# Reshaping a nanobody interface with a HigA antidote protein

The surface this nanobody covers belongs to a bacterial addiction module antidote protein of the HigA family. It combines an arginine-rich loop near the N terminus with helices that present acidic side chains, a hydrophobic patch and another arginine.

Target sequence: MSLRDPTRRPTHPGAVLREDVFPELGMTQTEFAKRLLVSRLTVSELLHEKRGLSTELAARIARLTNTTPQSWLRMQEALDLWRVHQNRQQLAQIKPLAVAG

Starting nanobody: QVQLVESGGSLVQPGGSLRLSCAASGRTSNIEIVGWFRQAPGKEREFVAAIPFLLNKTNYADSAKGRFTLSRDNTKNTVYLQMNSLKPDDTAVYYCAASDIYYRSVGEEDFDYWGQGTQVTVSS

All structures and effects on binding described here are computed, not measured. Numbering runs sequentially along each chain and follows no antibody scheme.

At the start, the binder's CDR1 loop meets target S71 and R74, while CDR2 reaches from target W72 to D20. CDR3 lies along the target's N-terminal loop and extends to V16, D20 and M75. Each round alters the parent, the best design so far, and its changes carry forward only if the variant ranks better.

## Round 1: L to N at position 55, R to I at 104, E to R at 108

Binder L55 rests against target V21, and binder E108 has no stable contact. Binder R104 lies along target T11, E19 and D20, with a backbone hydrogen bond to T11 and a salt bridge to D20.

The variant ranks worse. It cannot be placed reliably on the target, so its contacts are unknown, though isoleucine could not keep the salt bridge.

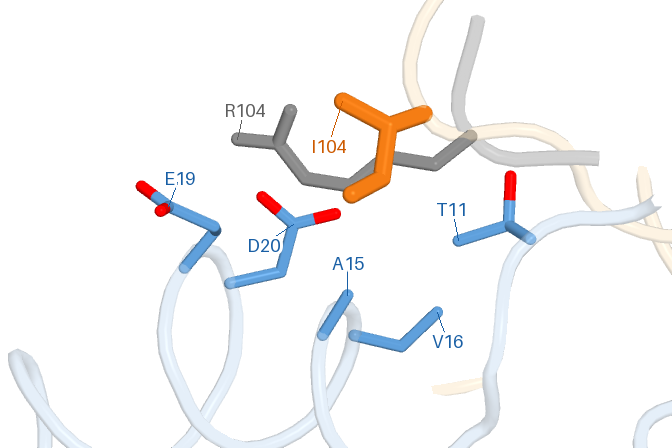
R to I at position 104 near target T11, E19 and D20, with the old side chain gray, the new one orange and target residues blue. Here and below, any dashes link polar atoms that lie close in one sampled model; only those that persist from model to model count as bonds in the text.

## Round 2: N to R at position 30, R to S at 104, S to D at 105

Binder N30 hydrogen-bonds to target R74, R104 pairs with target D20, and the S105 backbone bonds to target R8.

The modelled interface deteriorates. R30 forms a salt bridge with target E77 but sits near the like-charged R74, and D105 pairs with target R8. S104 keeps only the backbone bond to target T11, a loss that may outweigh the new charge pairs.

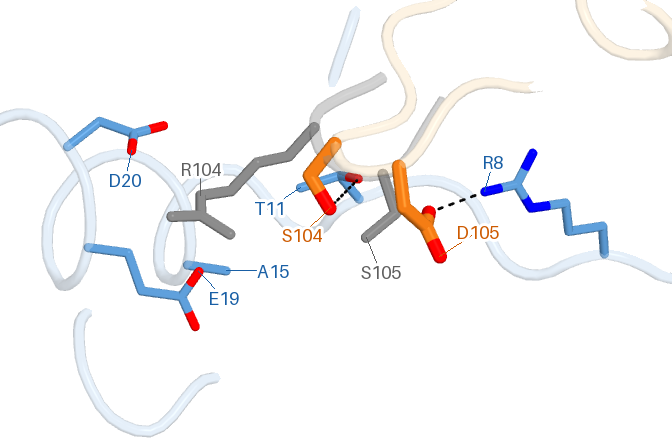
R to S at position 104 and S to D at 105, with target R8, T11 and D20.

## Round 3: D to E at position 100, I to V at 101, G to R at 107

Binder D100 and G107 make no consistent contact, while I101 touches target R4 and A78.

This combination is predicted to bind more tightly and becomes the parent. V101 keeps the same partners, E100 grazes target R74, and R107 lies against target R8 despite their shared charge. Binder D110 gains a backbone bond to target R4, while E109 loses its salt bridge to target R8. Added contact with the loop may help, but no single change can take the credit.

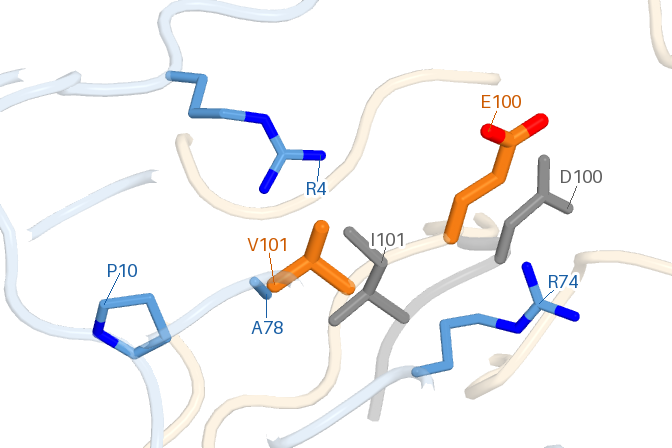
I to V at position 101 and D to E at 100, with target R4, R74 and A78.

## Round 4: S to N at position 99, R to N at 104, S to R at 105

Binder S99 hydrogen-bonds to target R4, R104 spans target T11, E19 and D20, and the S105 backbone holds target R8.

By the model, the variant is less likely to bind. N99 and R105 preserve the old bonds, but N104 reaches only target T11. Losing the acidic pair, target E19 and D20, is again a plausible cost.

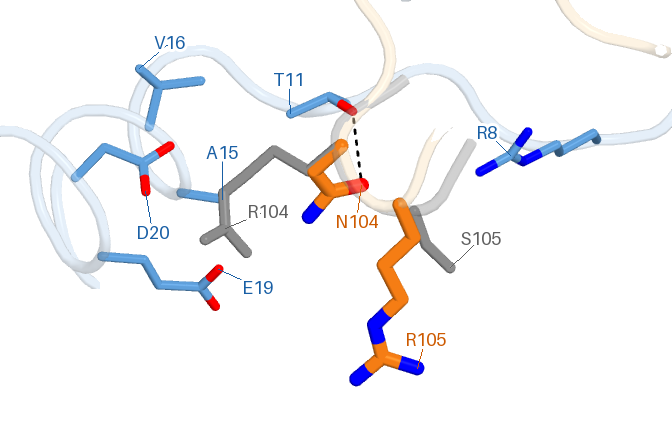
R to N at position 104 and S to R at 105, with target R8, T11, E19 and D20.

## Round 5: L to N at position 54, Y to H at 102, V to H at 106

Binder L54 sits against target T67, S71 and W72, and Y102 against target T11, V16 and M75. Binder V106 has no regular partner.

The set is predicted to be deleterious. N54 hydrogen-bonds to target T68 and S71 but leaves W72. H102 bonds to target T11 but leaves V16 and M75, and binder H106 stays free. Polar bonds seem a poor exchange for hydrophobic contact here.

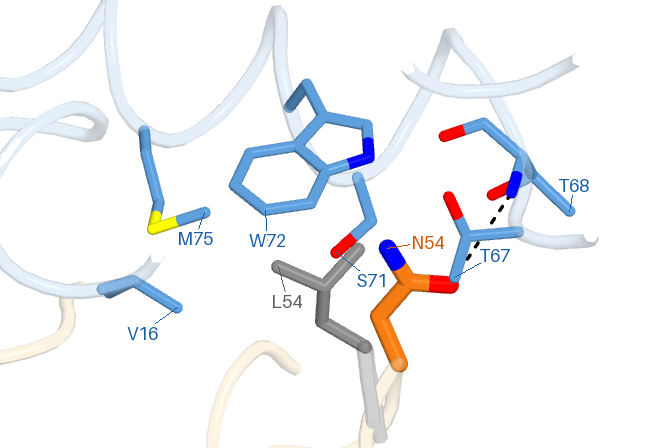
L to N at position 54, with target T67, T68, S71 and W72.

## Round 6: L to F at position 54

Binder L54, which contacts target T67, S71 and W72, now changes alone.

The modelled interface improves, and F54 joins the parent. The ring keeps those partners and adds target M75, while binder L55 shifts from target V21 to V16. A larger, flat nonpolar side chain probably fills this patch more completely.

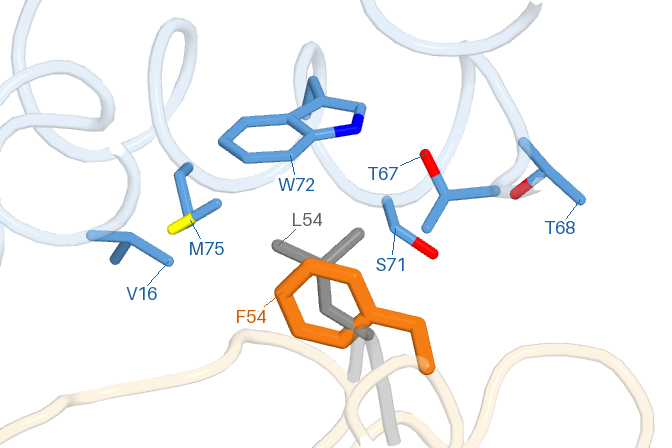
L to F at position 54, with target S71, W72 and M75.

## Round 7: F to L at position 54, S to V at 105, D to F at 112

Binder F54 covers target T67, S71, W72 and M75. In this parent, S105 only brushes target R8 and T11, and binder D112 has no lasting contact.

Predicted binding is weaker. The V105 backbone bonds to target R8 and F112 meets target R4, but L54 gives up target M75. Given round 6, the return to leucine likely explains at least part of the decline.

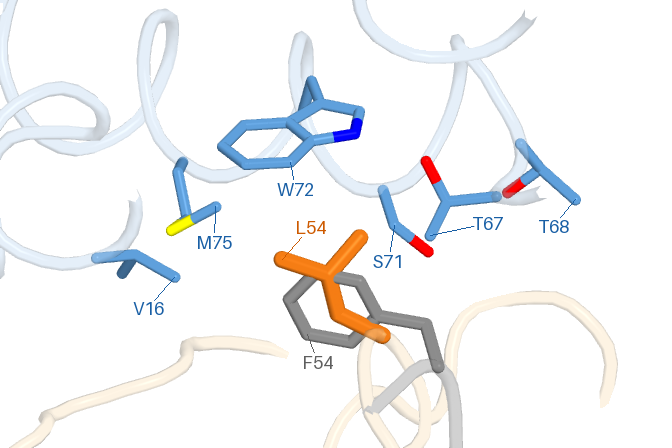
F to L at position 54, with target S71, W72 and M75.

## Round 8: N to R at position 30

Binder N30 leans on target R74 and hydrogen-bonds to it.

The change is predicted to be neutral, and the parent keeps N30. R30 still touches target R74, but loses the hydrogen bond and brings like charges together. Contact along its longer side chain may offset those costs.

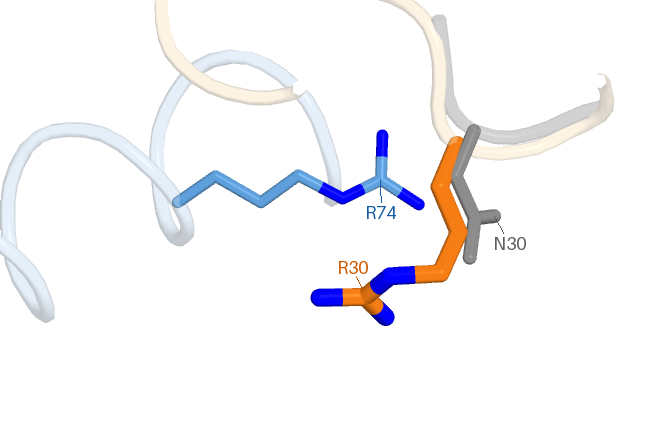
N to R at position 30, beside target R74.

## Round 9: K to G at position 57

Binder K57 lies against target D20 and forms a salt bridge with it.

The variant is predicted to bind far more weakly. G57 has no stable contact, and binder E32 also lets go of target S71. This lone change suggests that the charge pair matters greatly, although glycine may also loosen CDR2.

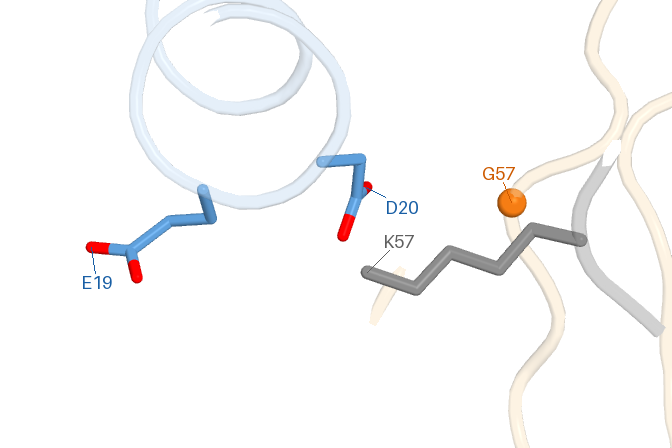
K to G at position 57, with target E19 and D20.

## Round 10: Y to W at position 102

Binder Y102 nestles against target V16 and M75.

The modelled interface deteriorates sharply. W102 retains target V16 but loses M75, and binder L55 slips off target V16. The bulkier indole probably fits poorly between these helices.

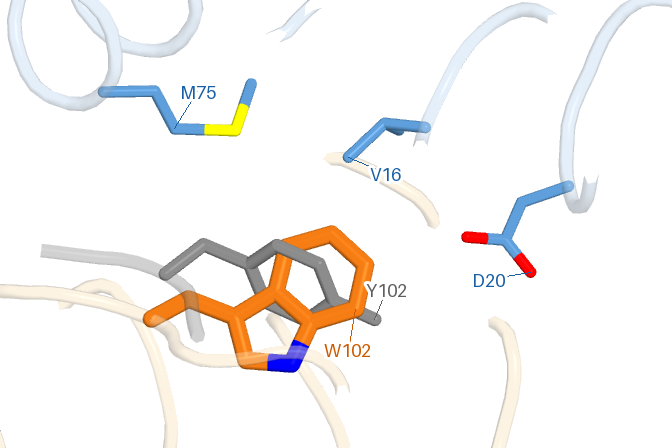
Y to W at position 102, with target V16, D20 and M75.

## Round 11: Y to F at positions 102 and 103, F to W at 111

Binder Y102 contacts target V16 and M75, and Y103 contacts target R4 and P10. Binder F111 has no steady partner.

The variant ranks far worse. Yet both new phenylalanines keep the old partners and add others in the target loop, while W111 skims target S2, L3 and R4. The contacts do not explain so large a drop. The missing hydroxyls or the added bulk could be responsible.

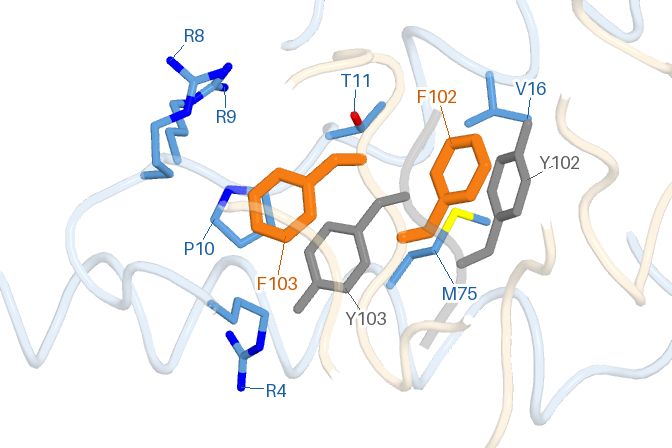
Y to F at positions 102 and 103, with target R4, P10, V16 and M75.

## Round 12: N to K at position 30, V to Y at 101, Y to R at 103

In this parent, binder N30 and V101 both touch target R74, and Y103 rests on target R4 and P10.

The model makes this variant much less likely to bind. K30 hardly reaches target R74, while Y101 keeps it and adds target A78. R103 leaves target R4 and bonds to the backbone of R8, close to its positive charge. Repulsion from this basic loop may contribute.

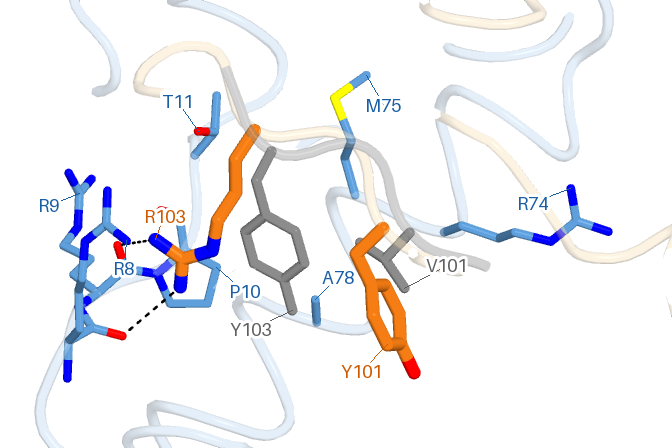
Y to R at position 103 and V to Y at 101, with target R8, P10, R74 and A78.

## Round 13: V to L at position 101

Binder V101 sits against target R74.

The change is predicted to be deleterious. L101 moves onto target M75 and A78, and binder Y102 loses its own contact with M75. Leucine appears to compete with its neighbour for the same surface.

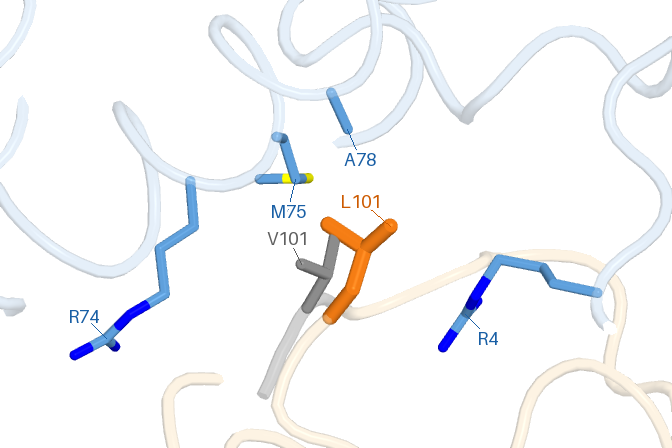
V to L at position 101, with target R74, M75 and A78.

## Round 14: L to E at position 55, V to Q at 101, D to Q at 112

Binder L55 touches target V16 and V101 touches target R74, while binder D112 is unengaged.

Predicted binding is far weaker. E55 and Q112 find no stable partner, Q101 makes only glancing contacts, and binder F53 displaces F54 from target S71, W72 and M75. A carboxylate near target V16 and the acidic D20 may be what rearranges CDR2.

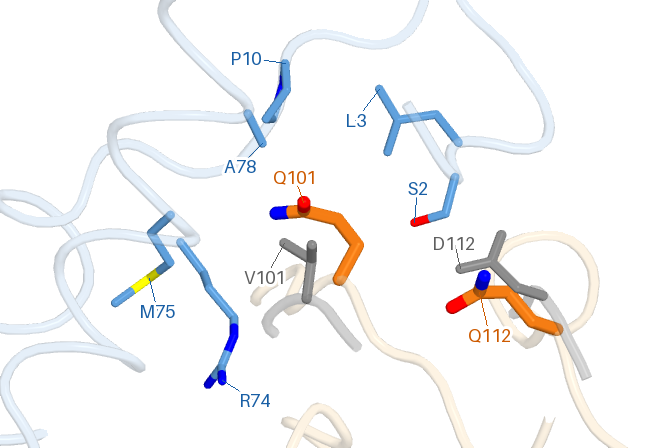
V to Q at position 101 and D to Q at 112, with target S2, P10, R74 and M75.

## Round 15: I to L at position 31, E to D at 32, F to L at 53

Binder I31 and F53 make no consistent target contact. Binder E32 hydrogen-bonds to target S71 and forms a salt bridge with target R74.

The variant ranks better, and all three changes pass to the parent. D32 keeps both polar links. Binder N30 and E100 gain backbone hydrogen bonds to target R74, and E109 bonds to the backbone of target D5. The shorter acid may let the loops settle closer, though either leucine could also help indirectly.

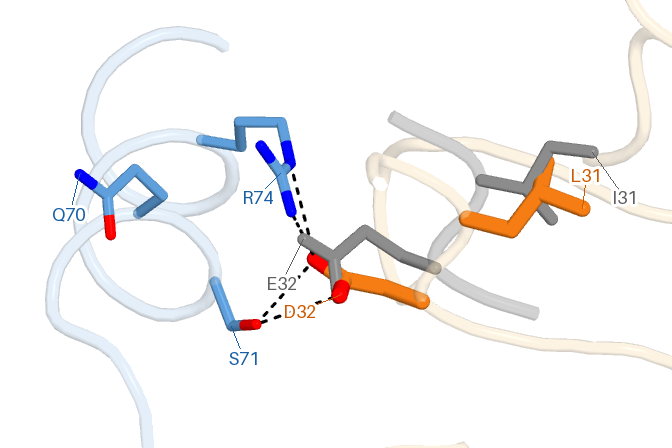
E to D at position 32 and I to L at 31, with target Q70, S71 and R74.

## Round 16: F to W at position 54, L to M at 55, S to A at 105

Binder F54 covers target S71, W72 and M75, L55 meets target V16 and D20, and S105 grazes target R8 and T11.

The set is predicted to be strongly deleterious. W54 keeps the patch and adds target T67, and the A105 backbone bonds to target R8. However, M55 leaves target D20, and binder K57 loses its salt bridge there. Extra bulk may push CDR2 out of position.

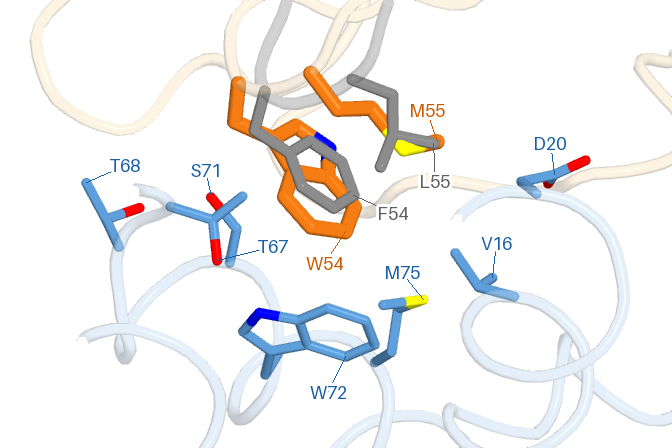
F to W at position 54 and L to M at 55, with target V16, D20, W72 and M75.

## Round 17: L to V at position 55, Y to F at 103, S to A at 105

Binder L55 contacts target V16 and D20, Y103 lies on target R4 and P10, and S105 lightly touches target R8 and T11.

The modelled interface deteriorates greatly. V55 shifts to target V21, F103 keeps its partners, and the A105 backbone bonds to target R8. Binder E109 loses its links to target D5 and R8. Those losses may matter, but cannot be assigned to one change.

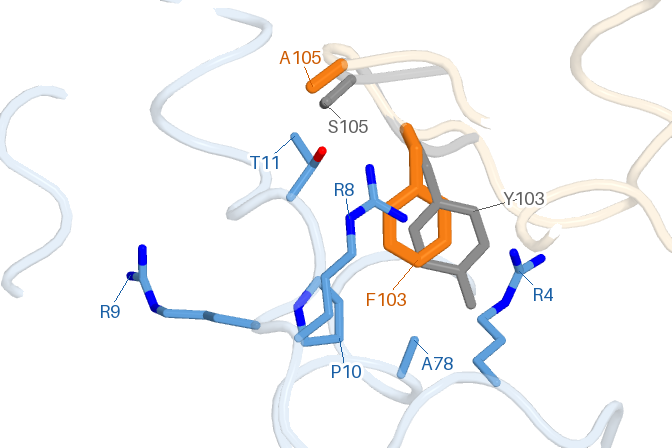
Y to F at position 103 and S to A at 105, with target R4, R8 and P10.

## Round 18: N to D at position 30, F to T at 54, Y to W at 103

Binder N30 holds target R74, F54 covers target S71, W72 and M75, and Y103 meets target R4 and P10.

This design ranks far worse. D30 scarcely touches target R74, W103 adds target R8, and T54 contacts only target S71. Uncovering the hydrophobic patch is a likely cost, though the other changes may share the blame.

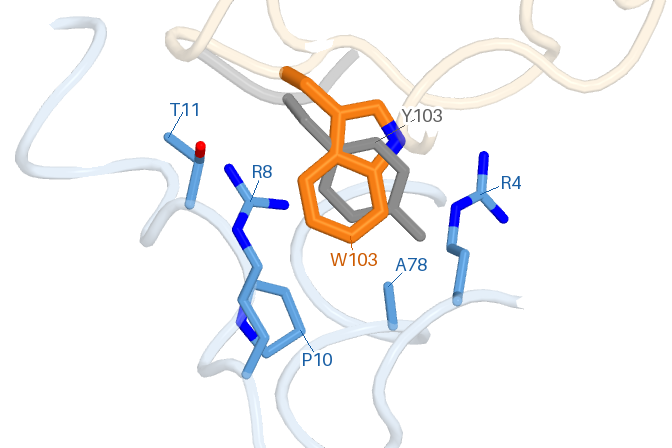
Y to W at position 103, with target R4, R8 and P10.

## Round 19: N to S at position 30, F to E at 54, Y to L at 102

Binder N30 engages target R74, while binder F54 and Y102 together cover target V16, S71, W72 and M75.

The variant is far less likely to bind, by the model. S30 only brushes target R74, E54 meets target S71 and the T68 backbone, and L102 turns to target T11. As in round 5, withdrawal from target V16, W72 and M75 probably outweighs the new hydrogen bonds.

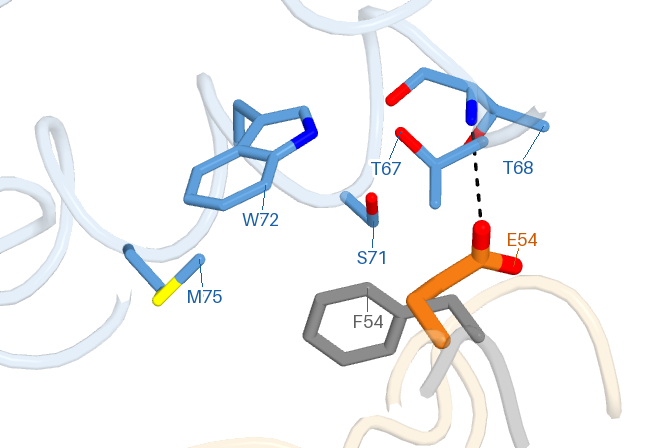
F to E at position 54, with target T68, S71, W72 and M75.

## The final design

The best design comes from round 15. It ranks far better than the start, and its interface is predicted with confidence. It carries E100, V101 and R107 from round 3, F54 from round 6, and L31, D32 and L53 from round 15.

Final nanobody: QVQLVESGGSLVQPGGSLRLSCAASGRTSNLDIVGWFRQAPGKEREFVAAIPLFLNKTNYADSAKGRFTLSRDNTKNTVYLQMNSLKPDDTAVYYCAASEVYYRSVREEDFDYWGQGTQVTVSS

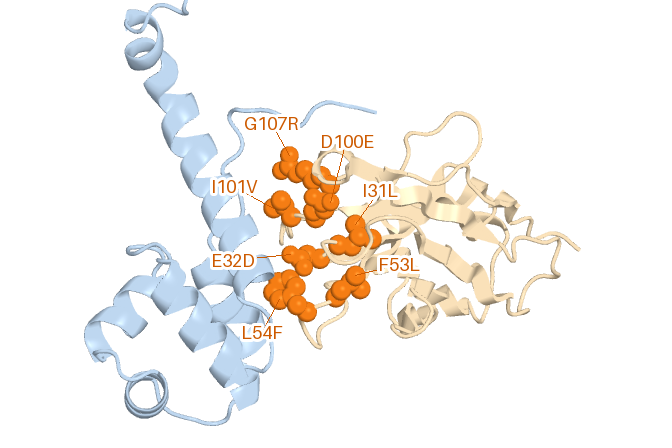
The final complex, with the target pale blue, the binder pale orange and side chains that differ from the start as orange spheres.

## What this target wants from a binder

On the hydrophobic patch of target V16, W72 and M75, the predictions favor binder F54, L55 and Y102, with a compact V101 alongside. Single changes support phenylalanine over leucine at 54, tyrosine over tryptophan at 102, and valine over leucine at 101.

Around that patch, they favor complementary charges: long, basic K57 and R104 facing target D20, an acid at 32 facing target S71 and R74, and acidic E109 and D110 facing target R4 and R8. The case for binder E109 and D110 rests on contacts alone. Tyrosine is preferred at 103, against target R4 and P10, though its alternatives appear only in combinations.

The predictions argue against removing the binder's positive charges at 57 and 104, putting small polar or acidic side chains at 54 and 55, or adding bulk that dislodges a neighbour. In these models, an extra hydrogen bond seldom makes up for a lost salt bridge to target D20 or an uncovered hydrophobic surface.